Q: What is the target, and where does the binder sit?

A: It is a PepSY domain-containing protein from Methanothrix. The binder, an antibody Fv, sits against its beta strands and part of a helix. All structures and binding outcomes here are computed, and none is measured.

Q: These are the starting sequences, with numbering sequential along each chain.

Target: MDAKGAAMAAKKYFQDTKSIIKFIFETISVKRDGDNWEVICLVQDLFEDAGKEFKVIVDSEGAILDVERLSQIPC

Binder: VH: QVQLVQSGAEVKKPGASVKVSCKASGYGDDYQLMHWVRQAPGQGLEWMGYISIIDDAAKYNEKFKGKATMTSDTSASTAYMELSSLRSDDTAVYYCARMPFVSRDGAYWGQGTTVTVSS VL: DIVMTQSPSTLSASVGDRVTITCKASQSISSYLAWYQQKPGKAPKLLISDASKLQSGVPSRFSGSGSGTEFTLTISSLQPDDFATYFCQQYYSLLTTFGQGTKLEIK

Predicted complex (target, then binder):
Amino acid sequence: MDAKGAAMAAKKYFQDTKSIIKFIFETISVKRDGDNWEVICLVQDLFEDAGKEFKVIVDSEGAILDVERLSQIPC
Amino acid sequence: QVQLVQSGAEVKKPGASVKVSCKASGYGDDYQLMHWVRQAPGQGLEWMGYISIIDDAAKYNEKFKGKATMTSDTSASTAYMELSSLRSDDTAVYYCARMPFVSRDGAYWGQGTTVTVSS
Amino acid sequence: DIVMTQSPSTLSASVGDRVTITCKASQSISSYLAWYQQKPGKAPKLLISDASKLQSGVPSRFSGSGSGTEFTLTISSLQPDDFATYFCQQYYSLLTTFGQGTKLEIK
């Protein structure tokens, strides 16, 4: 799995877990973390003024190992 | 070693366009937003926007919408910025940079690309 | 937009002086404030992040403080190498902004 694949896996996680199908997803960074990928992303529901920053750990198979809410980031 | 290497200086006439490149090297599998910053002669730093090299998607300072177009080539780890309809007041040094954000520390700046617009 | 306002715009000082540069934000930015040093013809260099976190290789005479809307950069004993322009930057938002700069000149 490459960096783009890791970002797509993180996006899919939010698509699958949110009850709202409309949201904004931005990839802020993708970094190799041993055999895993660290994805930092901004996720904003369309009804909110600001996005939430998340750290997502993705394994080499595309499975989501961890999701951590970070500080809120104004858009 | 982590480096951002920009394309060389450009001299252009009013009305022309220019495309500046910024190649990231030594980062391995570490992809962050690439910011672009302008500094006119004797002036301060002015943020122009950023591009996600992963998404090939940009966000612009409102002042530069229509002037600047940011693109990327993920496989080449390279960001690009094109300036259109150049005017003499577009004369500046243009930097690419990786900057700190809430969850990640550190900054790296390219060496700068001087764009001179003169008749 | 989060407006960053630096003071003073120009500061004259002598080697050995203690100097302080202030940066004010138009809204709270928590501690997400960086300080940069820039010398003529060179790219900016990150000195301090997270308002007070000294970057590797930066002399310990540099320090930062503040949170919310008001921040300071202090040089405890000015050295010849410290004459430069200093910028603050908020990164609370991805739509980042810089202060206008403070030029530190030899007296």

Heavy-chain M99, in CDR-H3, has no stable contact with the target. Is M99L bad news for binding?

A: No, predicted binding rises, and this design becomes the reference, the best so far and the base for further substitutions. Leucine makes no lasting contact either, so contacts don't explain the gain.

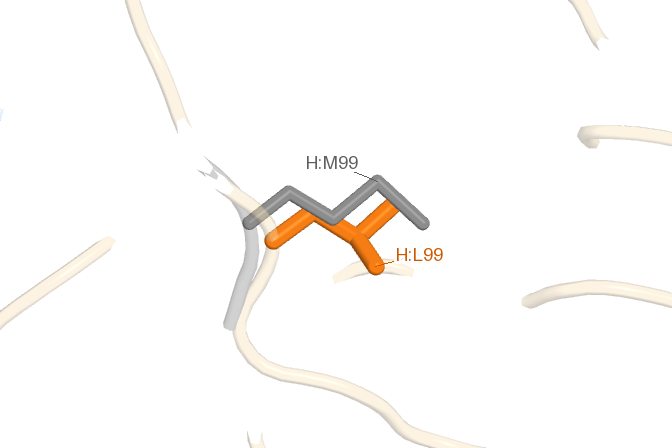
Heavy-chain M99L is shown with the old side chain gray and the new orange; target residues, blue in close-ups, are too distant to appear. The close-ups each come from a single predicted structure, whose polar contacts are dashed; the text goes by what most predictions agree on, which may be fewer bonds.

Q: Heavy-chain L33 rests against target I28, and heavy-chain Y50 hydrogen-bonds to target E26. With L33V and Y50A, is the binder less sticky?

A: Yes, it is predicted to be far less sticky, with no reliable placement on the target. Shortening both side chains probably removes support, though their effects can't be separated.

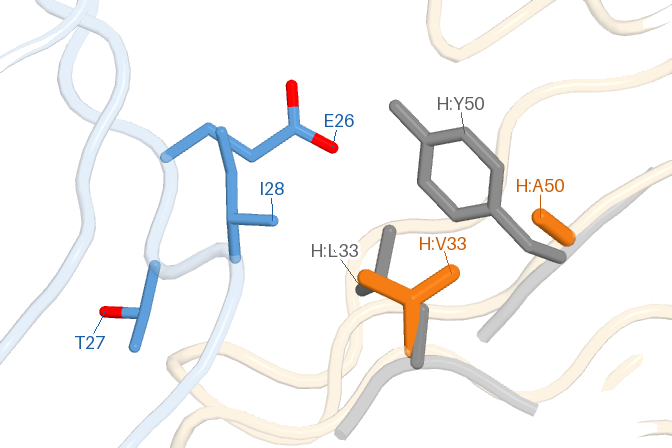
Heavy-chain L33V and Y50A are overlaid on the reference pose beside target E26, T27 and I28.

Q: Heavy-chain F101 also lies against target I28. Imagine a design differing only by F101N. How does its affinity compare?

A: Predicted affinity is lower than the reference's. Asparagine only grazes I28, and heavy-chain D29 loses its backbone hydrogen bond to target R32. A short polar side chain may cover the hydrophobic isoleucine poorly.

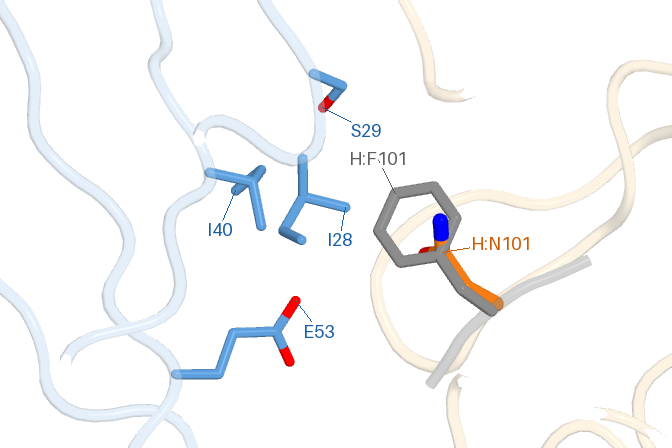
Heavy-chain F101N is shown with target I28, S29, I40 and E53.

Q: Heavy-chain D30 leans on target K31. What does D30Y do to affinity when paired with heavy-chain F101T, at the I28 contact?

A: The pair sharply lowers predicted affinity. The binding position becomes uncertain, and neither substitution can be blamed alone.

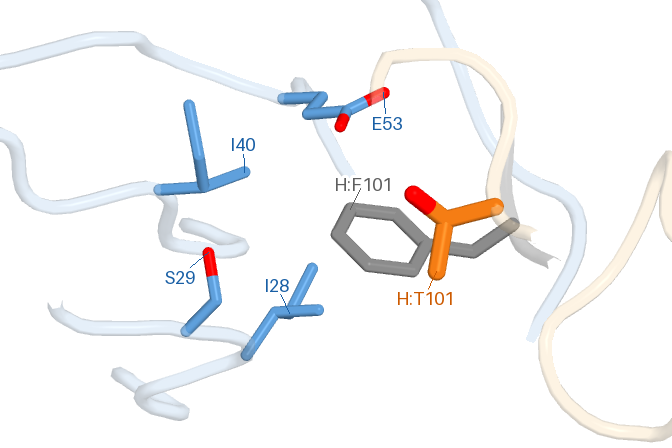
Heavy-chain F101T is overlaid on the reference pose near target I28, S29, I40 and E53.

Q: Back at heavy-chain L33, against target I28, is L33W bad news?

A: Yes, predicted binding suffers badly, and no dependable arrangement emerges. Tryptophan may be too bulky for a space that accommodates leucine.

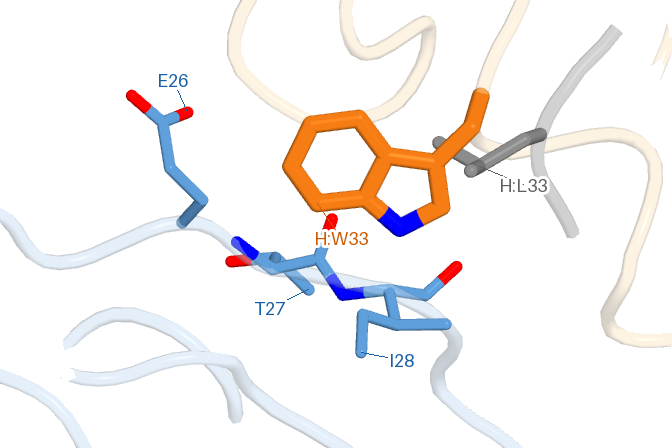
Heavy-chain L33W appears beside target E26, T27 and I28.

Q: Heavy-chain D30E keeps the negative charge next to target K31. Does the binder become less sticky?

A: Yes, less sticky in the prediction, and its placement is unclear. Glutamate is one carbon longer, so fit probably matters here beyond charge.

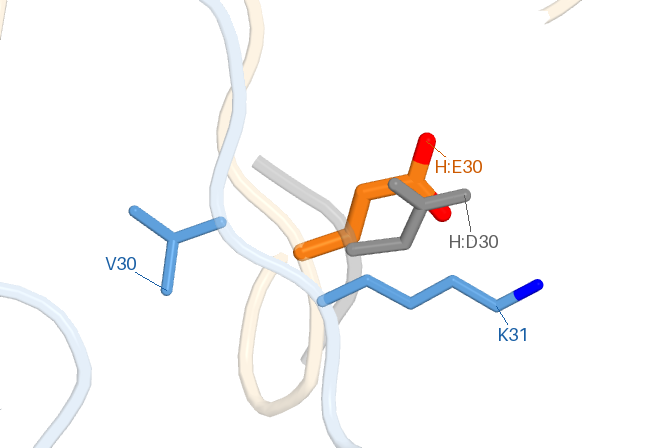
Heavy-chain D30E is shown with target V30 and K31.

Q: Heavy-chain I53 has no regular target contact, while heavy-chain F101 meets target I28. How would a design with I53P and F101Q compare?

A: Its predicted affinity is much higher, making it the new reference. Glutamine keeps the I28 contact and hydrogen-bonds to target E53. Proline brushes target K4, which gains a salt bridge with heavy-chain D56, although heavy-chain R104 loses its bonds to target S29 and E38. Glutamine may reach where the shorter asparagine cannot, and proline may stiffen CDR-H2, but neither earns separate credit.

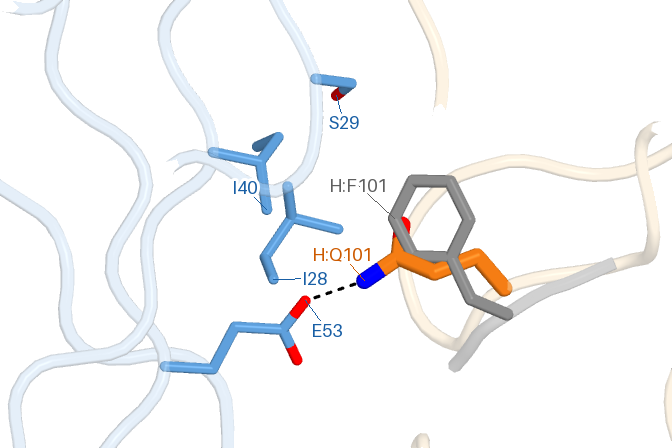
Heavy-chain F101Q appears among target I28, S29, I40 and E53.

Q: Heavy-chain D55 hydrogen-bonds to the backbone and side chain of target T27. What does D55R do to affinity?

A: It greatly lowers computed affinity and leaves the complex poorly defined. Arginine is long and positive, and probably cannot replace a compact hydrogen-bond acceptor.

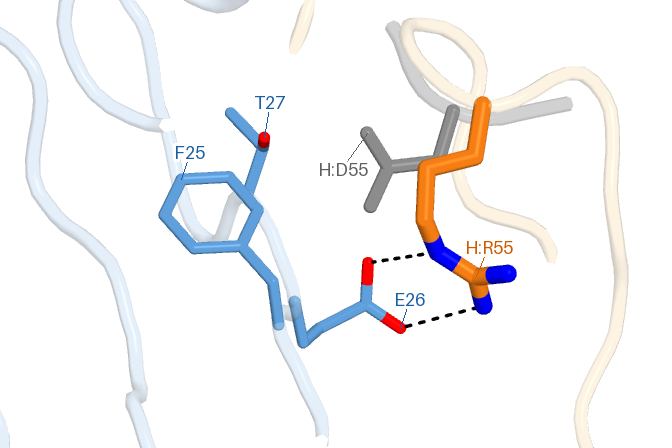
Heavy-chain D55R is shown with target F25, E26 and T27.

Q: Light-chain L94, in CDR-L3, touches target I28. Does L94W hurt binding?

A: Yes, modelled binding suffers. Tryptophan holds no consistent target contact, suggesting that its large ring cannot settle where leucine does.

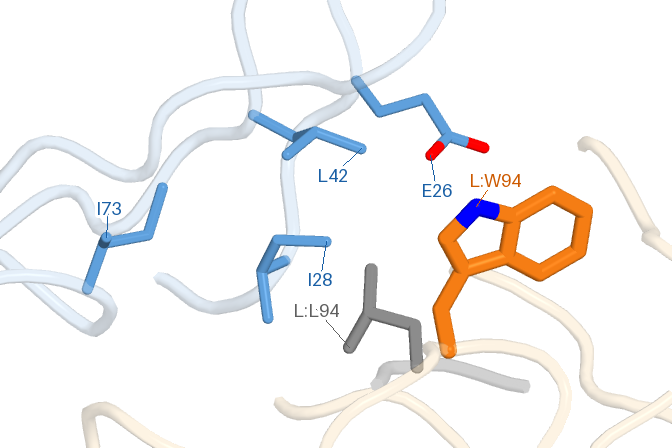
Light-chain L94W appears with target E26, I28, L42 and I73.

Q: Heavy-chain Y50 lies against target E26 and hydrogen-bonds to it. Is the Y50K design less sticky?

A: Yes, it is expected to be less sticky. Lysine forms a salt bridge with E26, but the binder shifts, and heavy-chain D29 and D30 lose contacts with target K31, R32 and W37. The new charge pair apparently doesn't repay those losses.

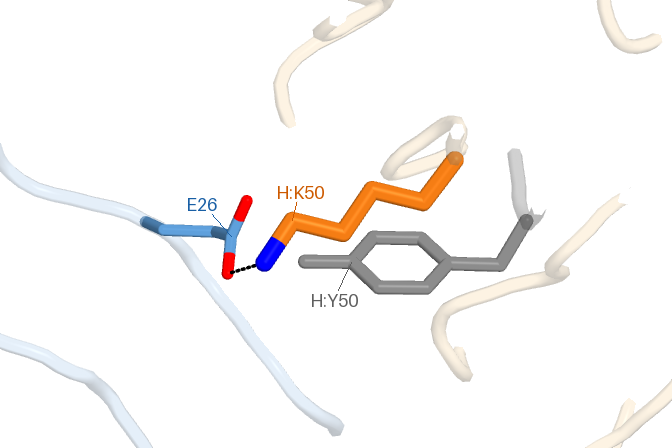
Heavy-chain Y50K is shown beside target E26.

Q: Heavy-chain D56 forms a salt bridge with target K4, and heavy-chain V102 skims target E53 and S71. How would a design with D56Q and V102G compare?

A: Its predicted affinity is lower than the reference's. The salt bridge disappears, glycine only grazes E53, and heavy-chain I54 leaves target A3 and K4. A looser hold on the helix may contribute, but this pair isolates neither substitution.

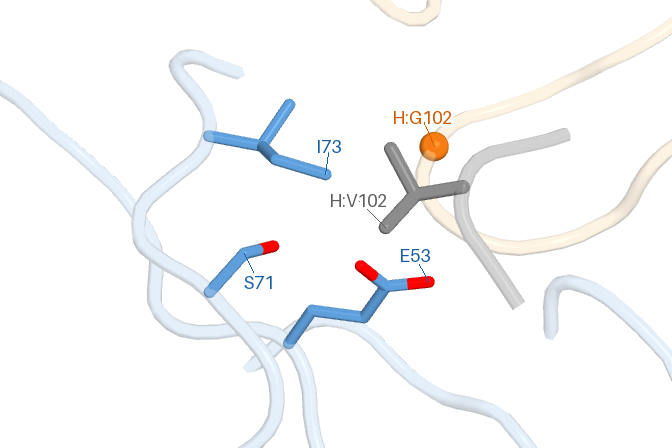
Heavy-chain V102G appears with target E53, S71 and I73.

Q: What does heavy-chain V102G do alone, at that slight contact with target E53 and S71?

A: It lowers predicted affinity steeply. The binder shifts, and heavy-chain D55 loses its hydrogen bonds to target T27. Glycine may make CDR-H3 too flexible. The contacts don't explain why the loss is milder alongside D56Q.

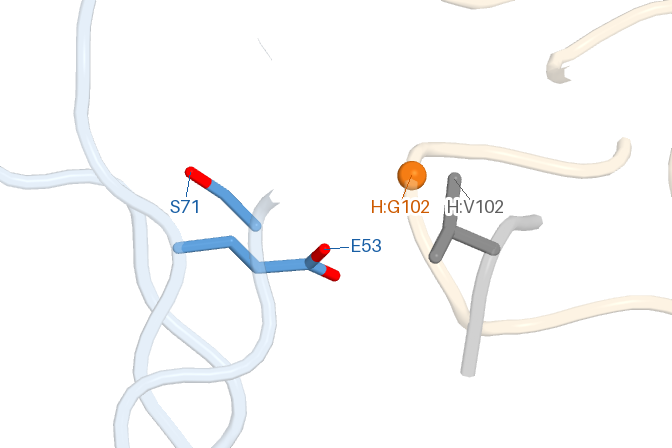
Heavy-chain V102G is shown with target E53 and S71.

Q: At that same lightly engaged valine, is heavy-chain V102H bad news?

A: No, good news: predicted binding rises, and this becomes the reference. Histidine hydrogen-bonds to target S71 and rests on target I73. Light-chain L94 trades target I28 for target L42 and gains a backbone hydrogen bond with target P74. A ring with polar nitrogens seems to suit a hydroxyl beside a hydrophobic side chain.

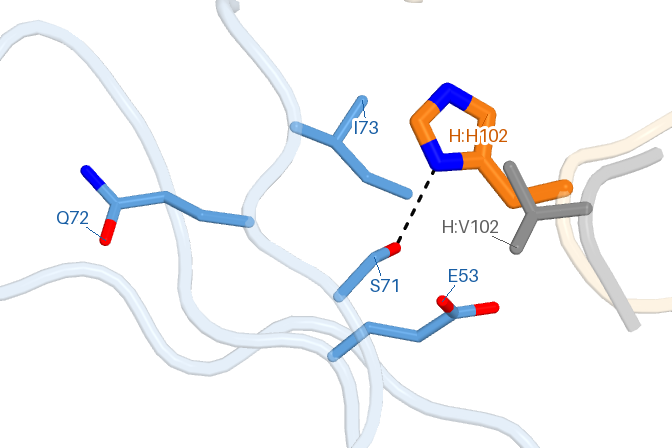
Heavy-chain V102H appears beside target E53, S71, Q72 and I73.

Q: If heavy-chain H102M replaces that partner of target S71 and I73, is the binder less sticky?

A: Yes, far less sticky by prediction. Methionine lies against target I28, L42 and E53 instead, while heavy-chain L33 loses I28 and heavy-chain D55 loses its hydrogen bonds to target T27. The flexible, greasy side chain may disturb its neighbours by seeking a different patch.

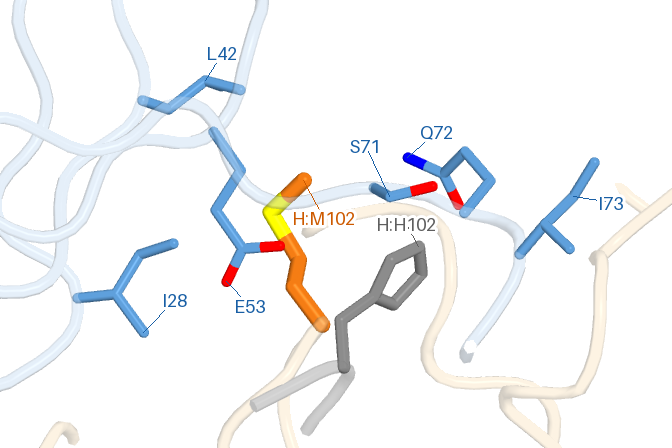
Heavy-chain H102M is shown with target I28, L42, E53, S71 and I73.

Q: Heavy-chain D29 touches target W37 and holds target R32 through a salt bridge and a backbone hydrogen bond. How would a D29R design compare?

A: Its computed affinity is far below the reference's. The backbone bond and contact with R32 survive, but the salt bridge and W37 contact go. Placing two positive charges together is the likely cost.

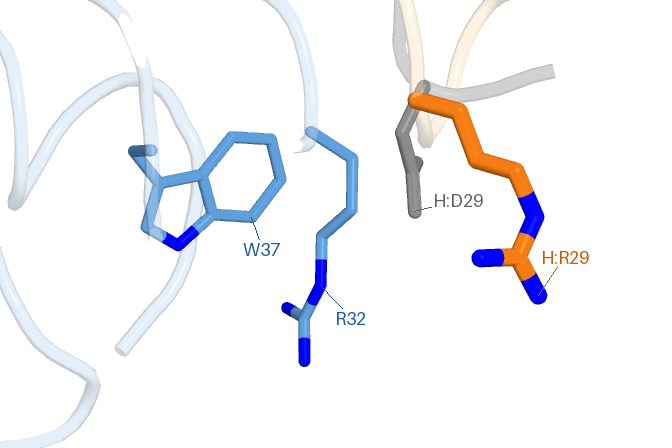
Heavy-chain D29R appears with target R32 and W37.

Q: Heavy-chain Q32 brushes target I28 and S29, while heavy-chain S103 touches target I40 and hydrogen-bonds to target E53. What do Q32E and S103P do together?

A: They lower predicted affinity greatly. Glutamate gains a salt bridge with target K31, and proline keeps I40 but loses the E53 bond. Heavy-chain D29, D56 and H102 also lose bonds to the target. Proline cannot donate a hydrogen bond and may distort the loop, though either substitution could be responsible.

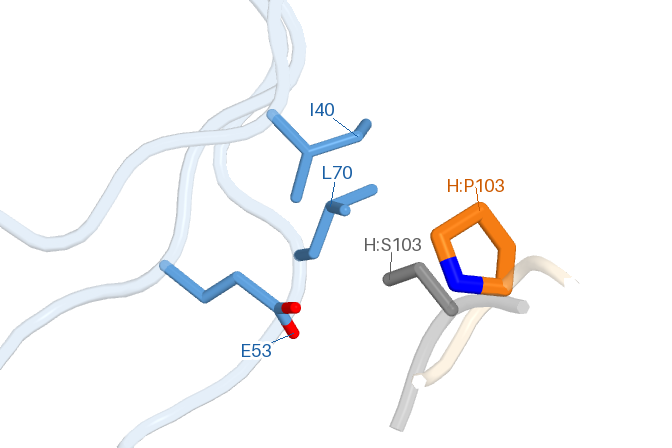
Heavy-chain S103P is shown with target I40, E53 and L70.

Q: Heavy-chain D29 engages target R32 and W37, and heavy-chain H102 engages target S71 and I73. Are D29Q and H102N bad news together?

A: Yes, predicted binding suffers severely, with no trustworthy placement. Losing the charge, the ring or both could account for it.

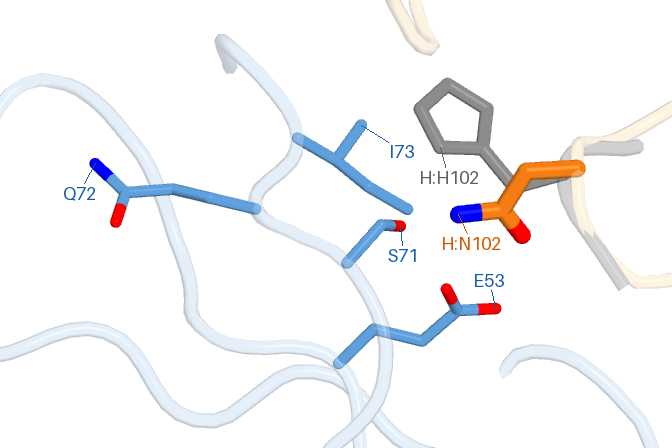
Heavy-chain H102N is overlaid on the reference pose beside target E53, S71, Q72 and I73.

Q: Which design comes out best overall?

A: The one carrying heavy-chain I53P, M99L, F101Q and V102H. It is predicted to bind far better than the start, with a confidently modelled interface.

Its sequence: VH: QVQLVQSGAEVKKPGASVKVSCKASGYGDDYQLMHWVRQAPGQGLEWMGYISPIDDAAKYNEKFKGKATMTSDTSASTAYMELSSLRSDDTAVYYCARLPQHSRDGAYWGQGTTVTVSS VL: DIVMTQSPSTLSASVGDRVTITCKASQSISSYLAWYQQKPGKAPKLLISDASKLQSGVPSRFSGSGSGTEFTLTISSLQPDDFATYFCQQYYSLLTTFGQGTKLEIK

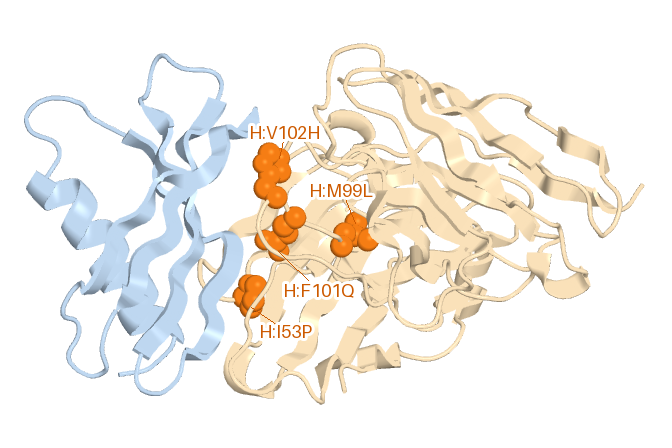
The whole final complex shows the target in pale blue and the binder in pale orange, with side chains that differ from the start as orange spheres.

Q: What does this target want from a binder?

A: Along the target strand from E26 to R32, the predictions favor closely fitted heavy-chain residues: short acids at 29, 30 and 55 facing target R32, K31 and T27 respectively, a mid-sized hydrophobic leucine at 33 against target I28, and tyrosine at 50 for target E26. Heavy-chain Y31 adds backbone pairing with target V30, while heavy-chain I54 and D56 meet the helix around target K4.

On the neighbouring strands, they favor a polar ring, histidine, at heavy-chain 102 for target S71 and I73, and leucine at light-chain 94. Heavy-chain S103 supplies a hydrogen bond to target E53. Heavy-chain P53 and Q101 are favored as a pair, and L99 individually, though none holds a steady target contact in the best design.

The predictions argue against tryptophan at heavy-chain 33 or light-chain 94, positive charges at heavy-chain 29, 50 or 55, and glycine or methionine at heavy-chain 102. They also favor judging a new salt bridge by what happens to the rest of the interface.